# Designing a minibinder for a DUF2007 protein

The target is a DUF2007 domain-containing protein from Terriglobia.

Target sequence: MKQAPAYFEGKEAVLVYIAKKLKDALRLEEIFTAAGLDYGVEADEYRGGVIFRSVRAGAFFYVLPENVEPACEIMRVNNYKPYLGEAPTV

Starting binder: MNTMIKYVREIILRALGGSPRYREEYETVRRFFAENEEVIAGPPSPPPPEFLDVDFSEVLNDPALALKYFRIARQAILRARAERARAAQ

Co-folded model of the target and the binder:
């Protein structure tokens, strides 16, 4: 079920997917909701690649740590690549 | 519609708010969304077809494109507001 930001207060939120287009975000919401998965999502900005000044945006999907494995399985079955394949470079 | 509008609203405001050239447009857009929050939070409806092609990064980096999508969102919100007013009669 889609959860408000308060759901994650005091808890770890694990980023599992960044949807680059609106249609992909809406589709993944439908998939996660139908599967009964608890998730959060918000629009946000990020920098990608090796170009420091490149600014990108997407819909960021988060789950609690206990739901990472189920979320990844649901995504793979539906041909979504979990974010875990591209580790954050900070 | 309300979920779709929330995504598009956020990106439009970020695109306009990041450019001093668009300060007046930013305030106009921000005020419109704030005045219509009740409609935006209301029941979902099918997204405008134009929104199926929205790329978040493309809009973020193009204030003119952001204003184009604002006009589309405005029309959808005003239609929904009119429908709610009729249903309340």
């Amino acid at each position: 079920m889609k959860q408000a930001p308060a759901y994650f207060e005091g808890k770890e939120a694990v980023l599992v997917y960044i949807a680059k287009k609106l249609k992909d975000a809406l589709r993944l919401e439908e998939i996660f909701t139908a599967a009964g998965l608890d998730y959060g999502v918000e629009a946000d900005e990020y920098r990608g690649g090796v170009i420091f000044r490149s600014v990108r945006a997407g819909a960021f999907f988060y789950v609690l740590p206990e739901n990472v494995e189920p979320a990844c399985e649901i995504m793979r079955v539906n041909n979504y690549k979990p974010y875990l394949g591209e580790a954050p470079t900070v | 519609m309300n979920t779709m509008i929330k995504y598009v609203r956020e990106i439009i405001l970020r695109a306009l708010g990041g450019s001093p050239r668009y300060r007046e447009e930013y305030e106009t857009v921000r005020r419109f969304f704030a005045e219509n929050e009740e409609v935006i939070a209301g029941p979902p409806s099918p997204p405008p077809p134009e929104f199926l092609d929205v790329d978040f990064s493309e809009v973020l980096n193009d204030p003119a494109l952001a204003l184009k999508y604002f006009r589309i969102a405005r029309q959808a919100i005003l239609r929904a507001r009119a429908e709610r007013a009729r249903a309340a009669q």

Every structure here is a computed model, and every binding outcome is a prediction rather than a measurement.

## The first helix

Problem: What does phenylalanine in place of binder Tyr7 do?

Solution: It is predicted to be neutral, so the starting design remains the incumbent, the best so far. Removing the hydroxyl costs a hydrogen bond to target Glu29, but the ring still meets target Leu22, Val41 and Ala59, which may matter more.

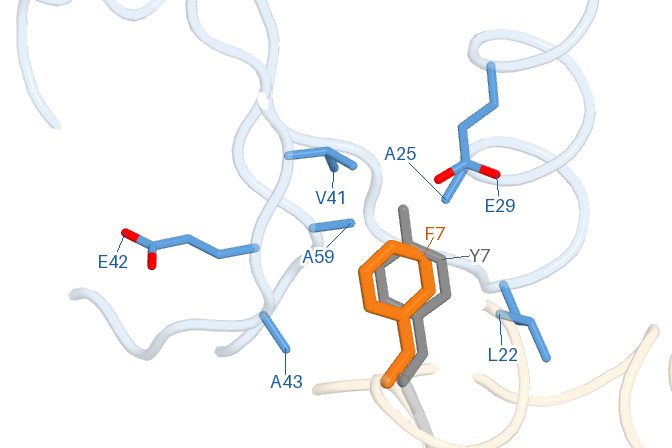
Phenylalanine (orange) in place of Tyr7 (gray), with target residues including Leu22, Glu29 and Val41 in blue. The close-ups each come from a single predicted structure, whose polar contacts are dashed; the text goes by what most predictions agree on, which may be fewer bonds.

Problem: How does asparagine in place of binder Arg14 fare?

Solution: The replacement is predicted to be deleterious and is dropped. Arginine forms salt bridges with target Asp44 and Glu45, whereas the shorter, uncharged asparagine reaches only Glu45, with a hydrogen bond. This acidic patch probably prefers a positive charge.

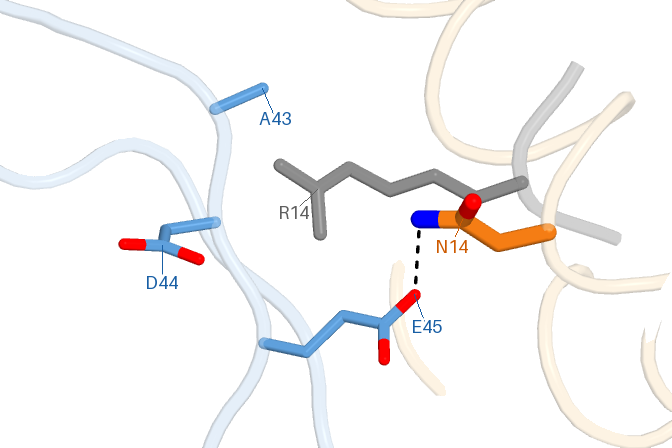
Asparagine in place of Arg14, with target Ala43, Asp44 and Glu45.

## The third helix and the preceding loop

Problem: What follows from asparagine in place of binder Phe56?

Solution: This is predicted to be strongly deleterious, and the incumbent stays. The third-helix phenylalanine lies against two target stretches, Ala19 to Leu22 and Ala57 to Ala59. With asparagine, no reliable binding arrangement emerges, suggesting that a small polar group cannot fill this site.

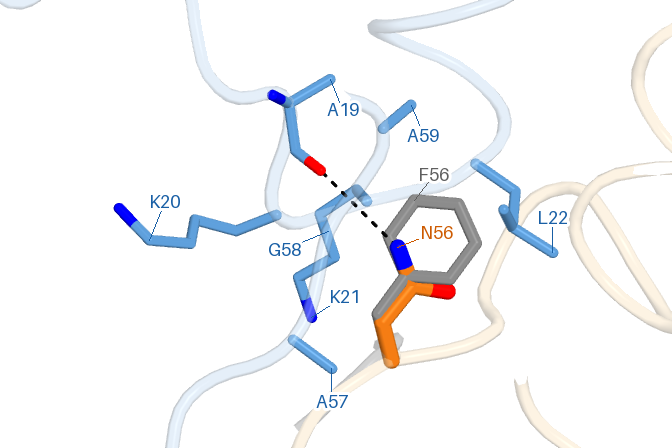
Asparagine in place of Phe56, with target Ala19, Leu22 and Ala59.

Problem: Does glutamine in place of binder Leu52 matter?

Solution: It is predicted to be neutral and is not kept. Either loop side chain only grazes target Lys23, so little seems at stake.

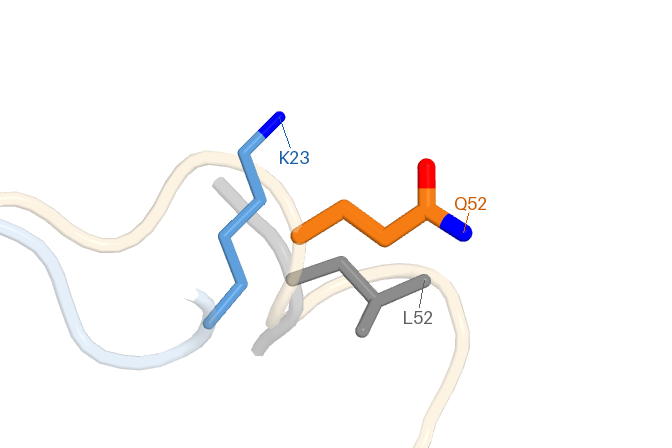
Glutamine in place of Leu52, with target Lys23.

Problem: What if the binder has alanine in place of Leu52, arginine in place of Ser57 and lysine in place of Leu60?

Solution: Together they are predicted to be deleterious, and none is kept. Position 52 stays peripheral, while Arg57 loses serine's hydrogen bond to the target Ala57 backbone. Lys60 bonds to the target Ser54 backbone but gives up leucine's packing against target Glu45 and Val55. Binder Arg14 also loses its salt bridge to that glutamate. No single replacement can be blamed.

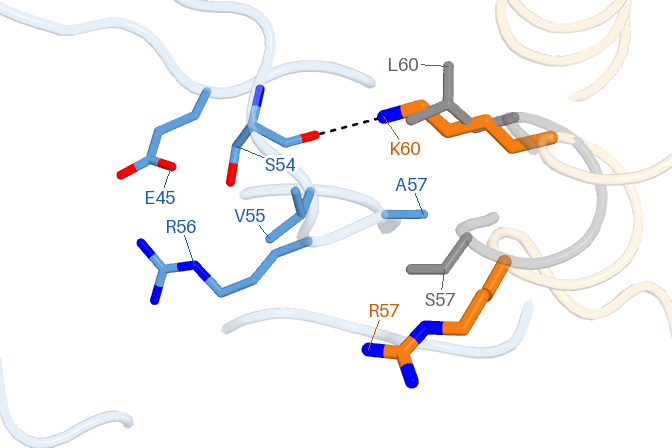
Lysine in place of Leu60 and arginine in place of Ser57, with target Glu45 and Ser54 to Ala57.

Problem: How does alanine in place of binder Phe56 compare?

Solution: This variant is predicted to be strongly deleterious and is discarded. The complex can no longer be modelled with confidence. Alanine is nonpolar but tiny, so the site apparently needs bulk.

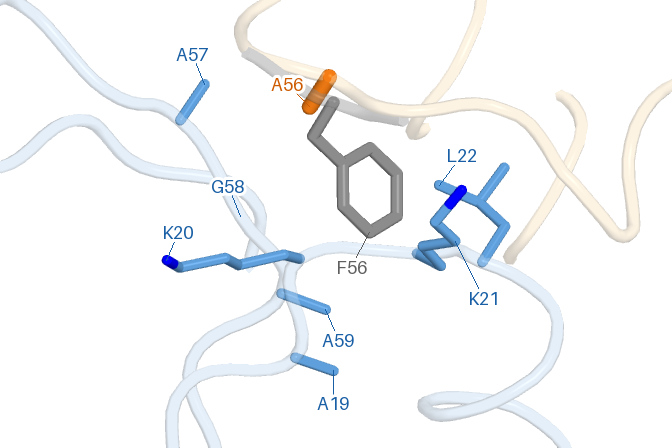
Alanine in place of Phe56, with target Ala19, Leu22 and Ala59.

## Along the first helix

Problem: What does aspartate in place of binder Glu10 change?

Solution: The effect is predicted to be neutral, leaving the incumbent unchanged. The shorter acid nearly loses touch with target Ala43, a contact that seems to contribute little.

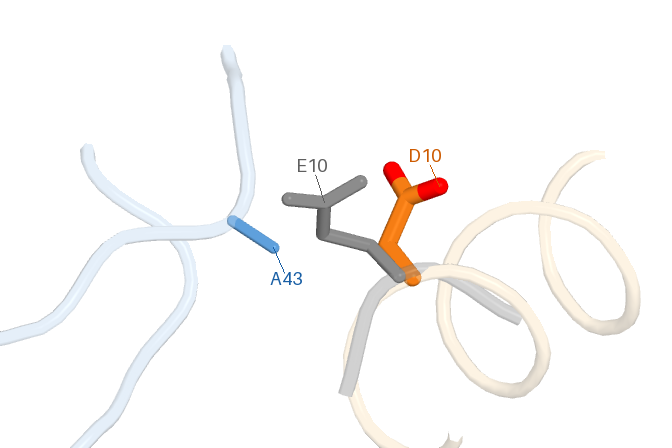
Aspartate in place of Glu10, with target Ala43.

Problem: How does the binder fare with glutamine in place of Met1, serine in place of Thr3 and arginine in place of Gly18?

Solution: The combination is predicted to be beneficial and becomes the incumbent. Where threonine rested against target Leu26, serine hydrogen-bonds to target Lys2 and Glu29. Arginine reaches target Val55, where glycine had no stable partner, and position 1 makes no lasting contact either way. Both new interactions may help, but their contributions cannot be separated.

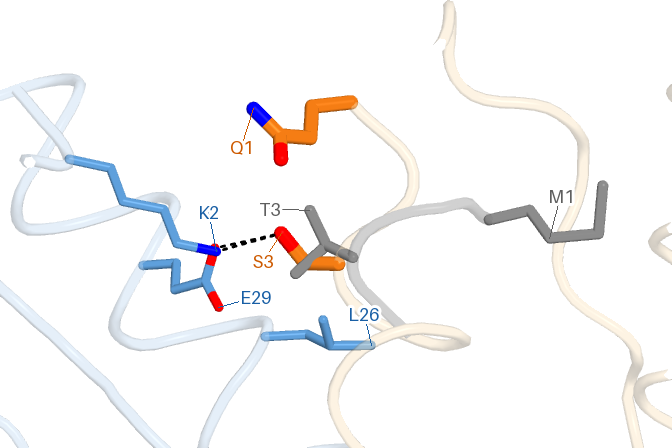
Serine in place of Thr3 and glutamine in place of Met1, with target Lys2, Leu26 and Glu29.

## The loop and both contacting helices

Problem: What comes of histidine in place of Arg14, methionine in place of Phe56 and isoleucine in place of Asn61 in the binder?

Solution: The set is predicted to be deleterious and is dropped. Histidine touches target Asp44 and Glu45 without arginine's salt bridges. Methionine preserves part of the ring's packing but loses target Lys21, Ala57 and Gly58. Isoleucine cannot make asparagine's hydrogen bond to the target Val55 backbone. Any of these losses could outweigh a new salt bridge from binder Arg18 to target Glu45.

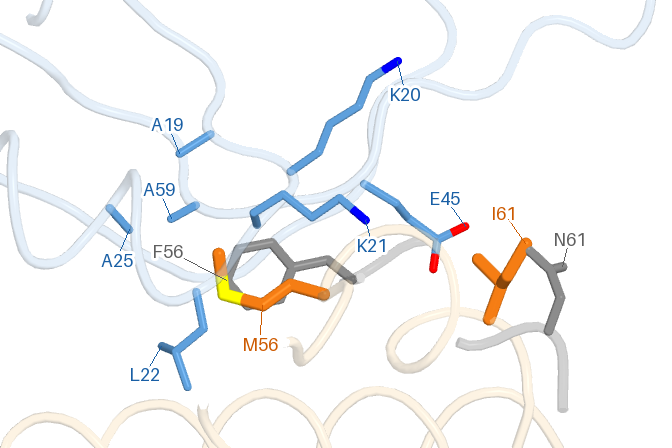
Methionine in place of Phe56 and isoleucine in place of Asn61, with target Ala19, Leu22, Glu45 and Ala59.

Problem: What about leucine in place of binder Phe51?

Solution: Leucine is predicted to be neutral, so the incumbent stands. Loop positions 51 and 54 lose packing against target Leu22, while binder Leu52 gains packing and a backbone hydrogen bond with target Lys23, perhaps in compensation.

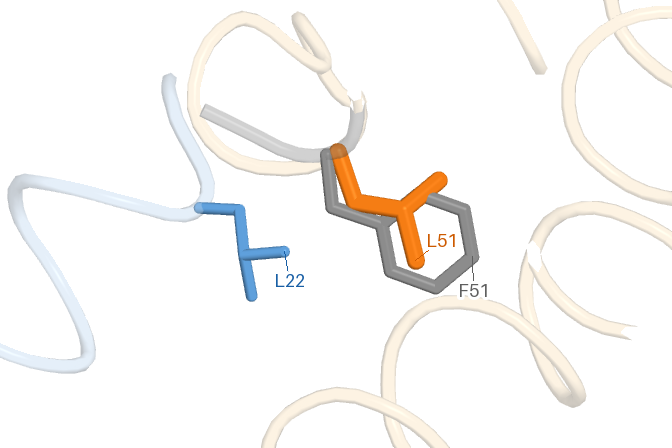
Leucine in place of Phe51, with target Leu22.

Problem: What if the binder carries tyrosine in place of Phe51, phenylalanine in place of Val54 and glutamate in place of Phe56?

Solution: This variant is predicted to be strongly deleterious and is set aside. All three original residues lean on target Leu22, and the variant yields no dependable complex. A charge in the largely nonpolar Phe56 site is a plausible cause, though it is not tested alone.

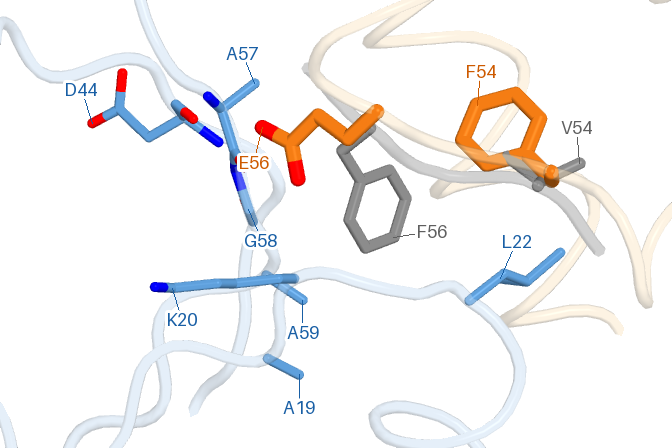
Glutamate in place of Phe56 and phenylalanine in place of Val54, overlaid on the incumbent's pose, with target Lys20, Leu22 and Ala59.

Problem: How does the binder respond to arginine in place of Met4, leucine in place of Phe51 and glutamate in place of Leu78?

Solution: The result is predicted to be neutral, and nothing is carried forward. Arg4 keeps contact with target Leu26 but not Leu22. The loop again trades packing at target Leu22 for contacts with Lys23, now including a salt bridge from binder Asp53. Position 78, in the fourth helix, has no persistent target partner.

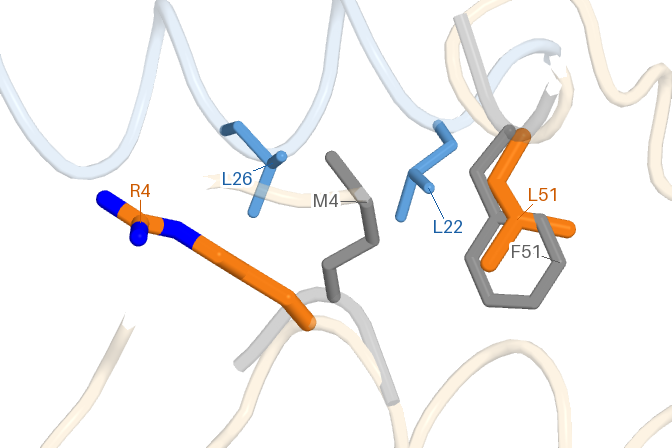
Arginine in place of Met4 and leucine in place of Phe51, with target Leu22 and Leu26.

Problem: What do threonine in place of Phe56, valine in place of Ser57 and leucine in place of Asn61 do to the binder?

Solution: They are predicted to be strongly deleterious, and the incumbent stays. The binder's placement becomes uncertain. The ring is gone, along with two polar residues that hydrogen-bond to the target backbone at Ala57 and Val55. Earlier variants suggest that losing the ring could suffice.

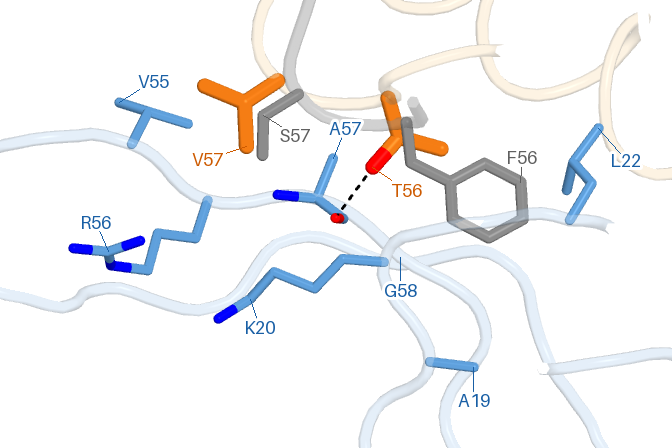
Threonine in place of Phe56 and valine in place of Ser57, with target Leu22 and Val55 to Gly58.

## The first helix near the amino terminus

Problem: What is the effect of phenylalanine in place of binder Ile5?

Solution: It is predicted to be beneficial and joins the incumbent. Neither residue consistently touches the target, so the contacts do not explain the gain.

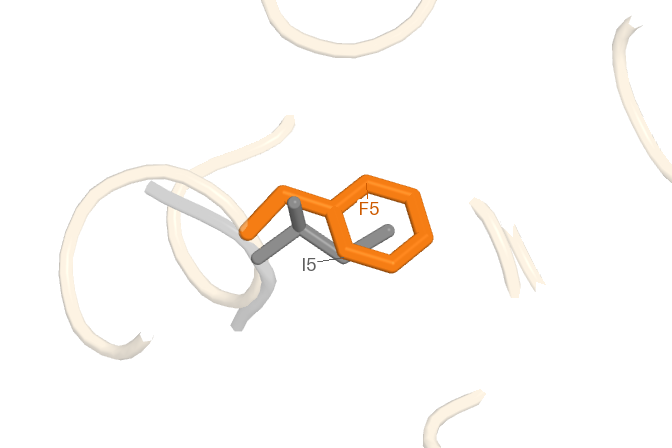
Phenylalanine in place of Ile5, with no target residue near enough to show.

Problem: How does tyrosine in place of binder Met4 fare?

Solution: The replacement is predicted to be neutral, so methionine stays. In this incumbent methionine touches only target Leu26. Tyrosine adds target Leu22, but binder Ser3 loses its hydrogen bond to target Lys2, possibly offsetting that.

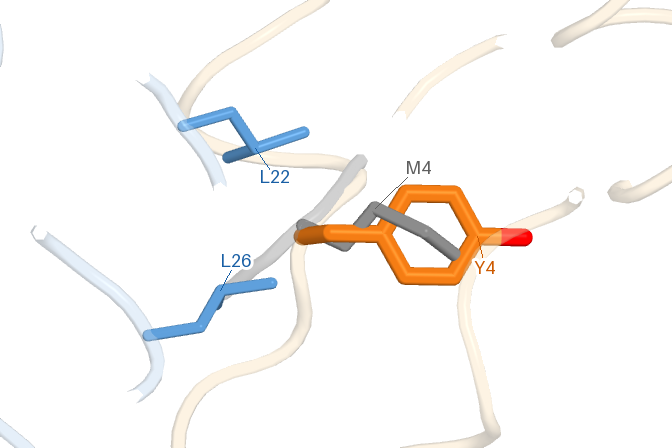
Tyrosine in place of Met4, with target Leu22 and Leu26.

Problem: What does leucine in place of binder Val8 do?

Solution: Leucine is predicted to be beneficial and is kept. Valine only brushes target Leu22, and leucine has no lasting contact. Elsewhere, binder Met4 regains target Leu22, binder Phe56 reaches target Ala25, and binder Gln1 makes a backbone hydrogen bond to target Lys2. The larger side chain may act indirectly, adjusting how the binder sits.

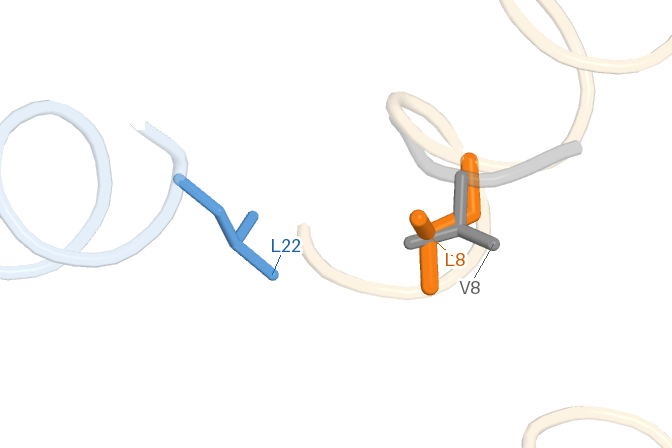
Leucine in place of Val8, with target Leu22.

## The whole interface

The best design carries Gln1, Ser3, Phe5, Leu8 and Arg18, which together are predicted to be strongly beneficial relative to the start.

Best binder: QNSMFKYLREIILRALGRSPRYREEYETVRRFFAENEEVIAGPPSPPPPEFLDVDFSEVLNDPALALKYFRIARQAILRARAERARAAQ

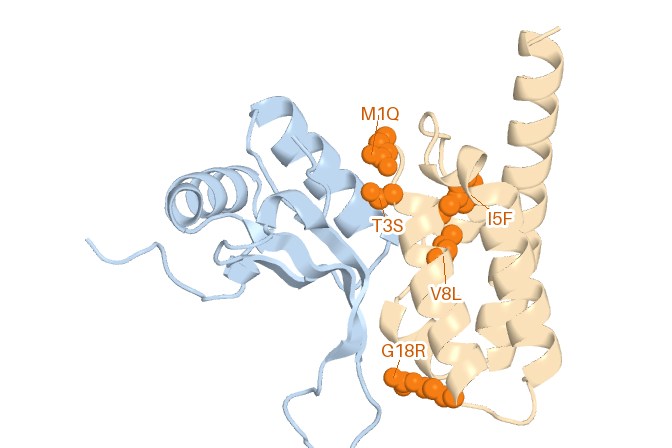
The final complex, with the target pale blue, the binder pale orange and side chains that differ from the start as orange spheres.

Above all, the predictions favor a bulky nonpolar side chain at binder position 56, against target Ala19 to Leu22 and Ala57 to Ala59. Every variant lacking phenylalanine there fares worse. They also favor arginine at 14, facing target Asp44 and Glu45, and accept either tyrosine or phenylalanine at 7.

Evidence from combined replacements supports serine at 3, arginine at 18, leucine at 60, and polar residues at 57 and 61 that bond to the target backbone. Phenylalanine at 5 and leucine at 8 are favored without stable target contacts, while positions 4, 10, 51 and 52 tolerate some change. The predictions argue against small, polar or charged side chains at 56 and against giving up the positive charge at 14.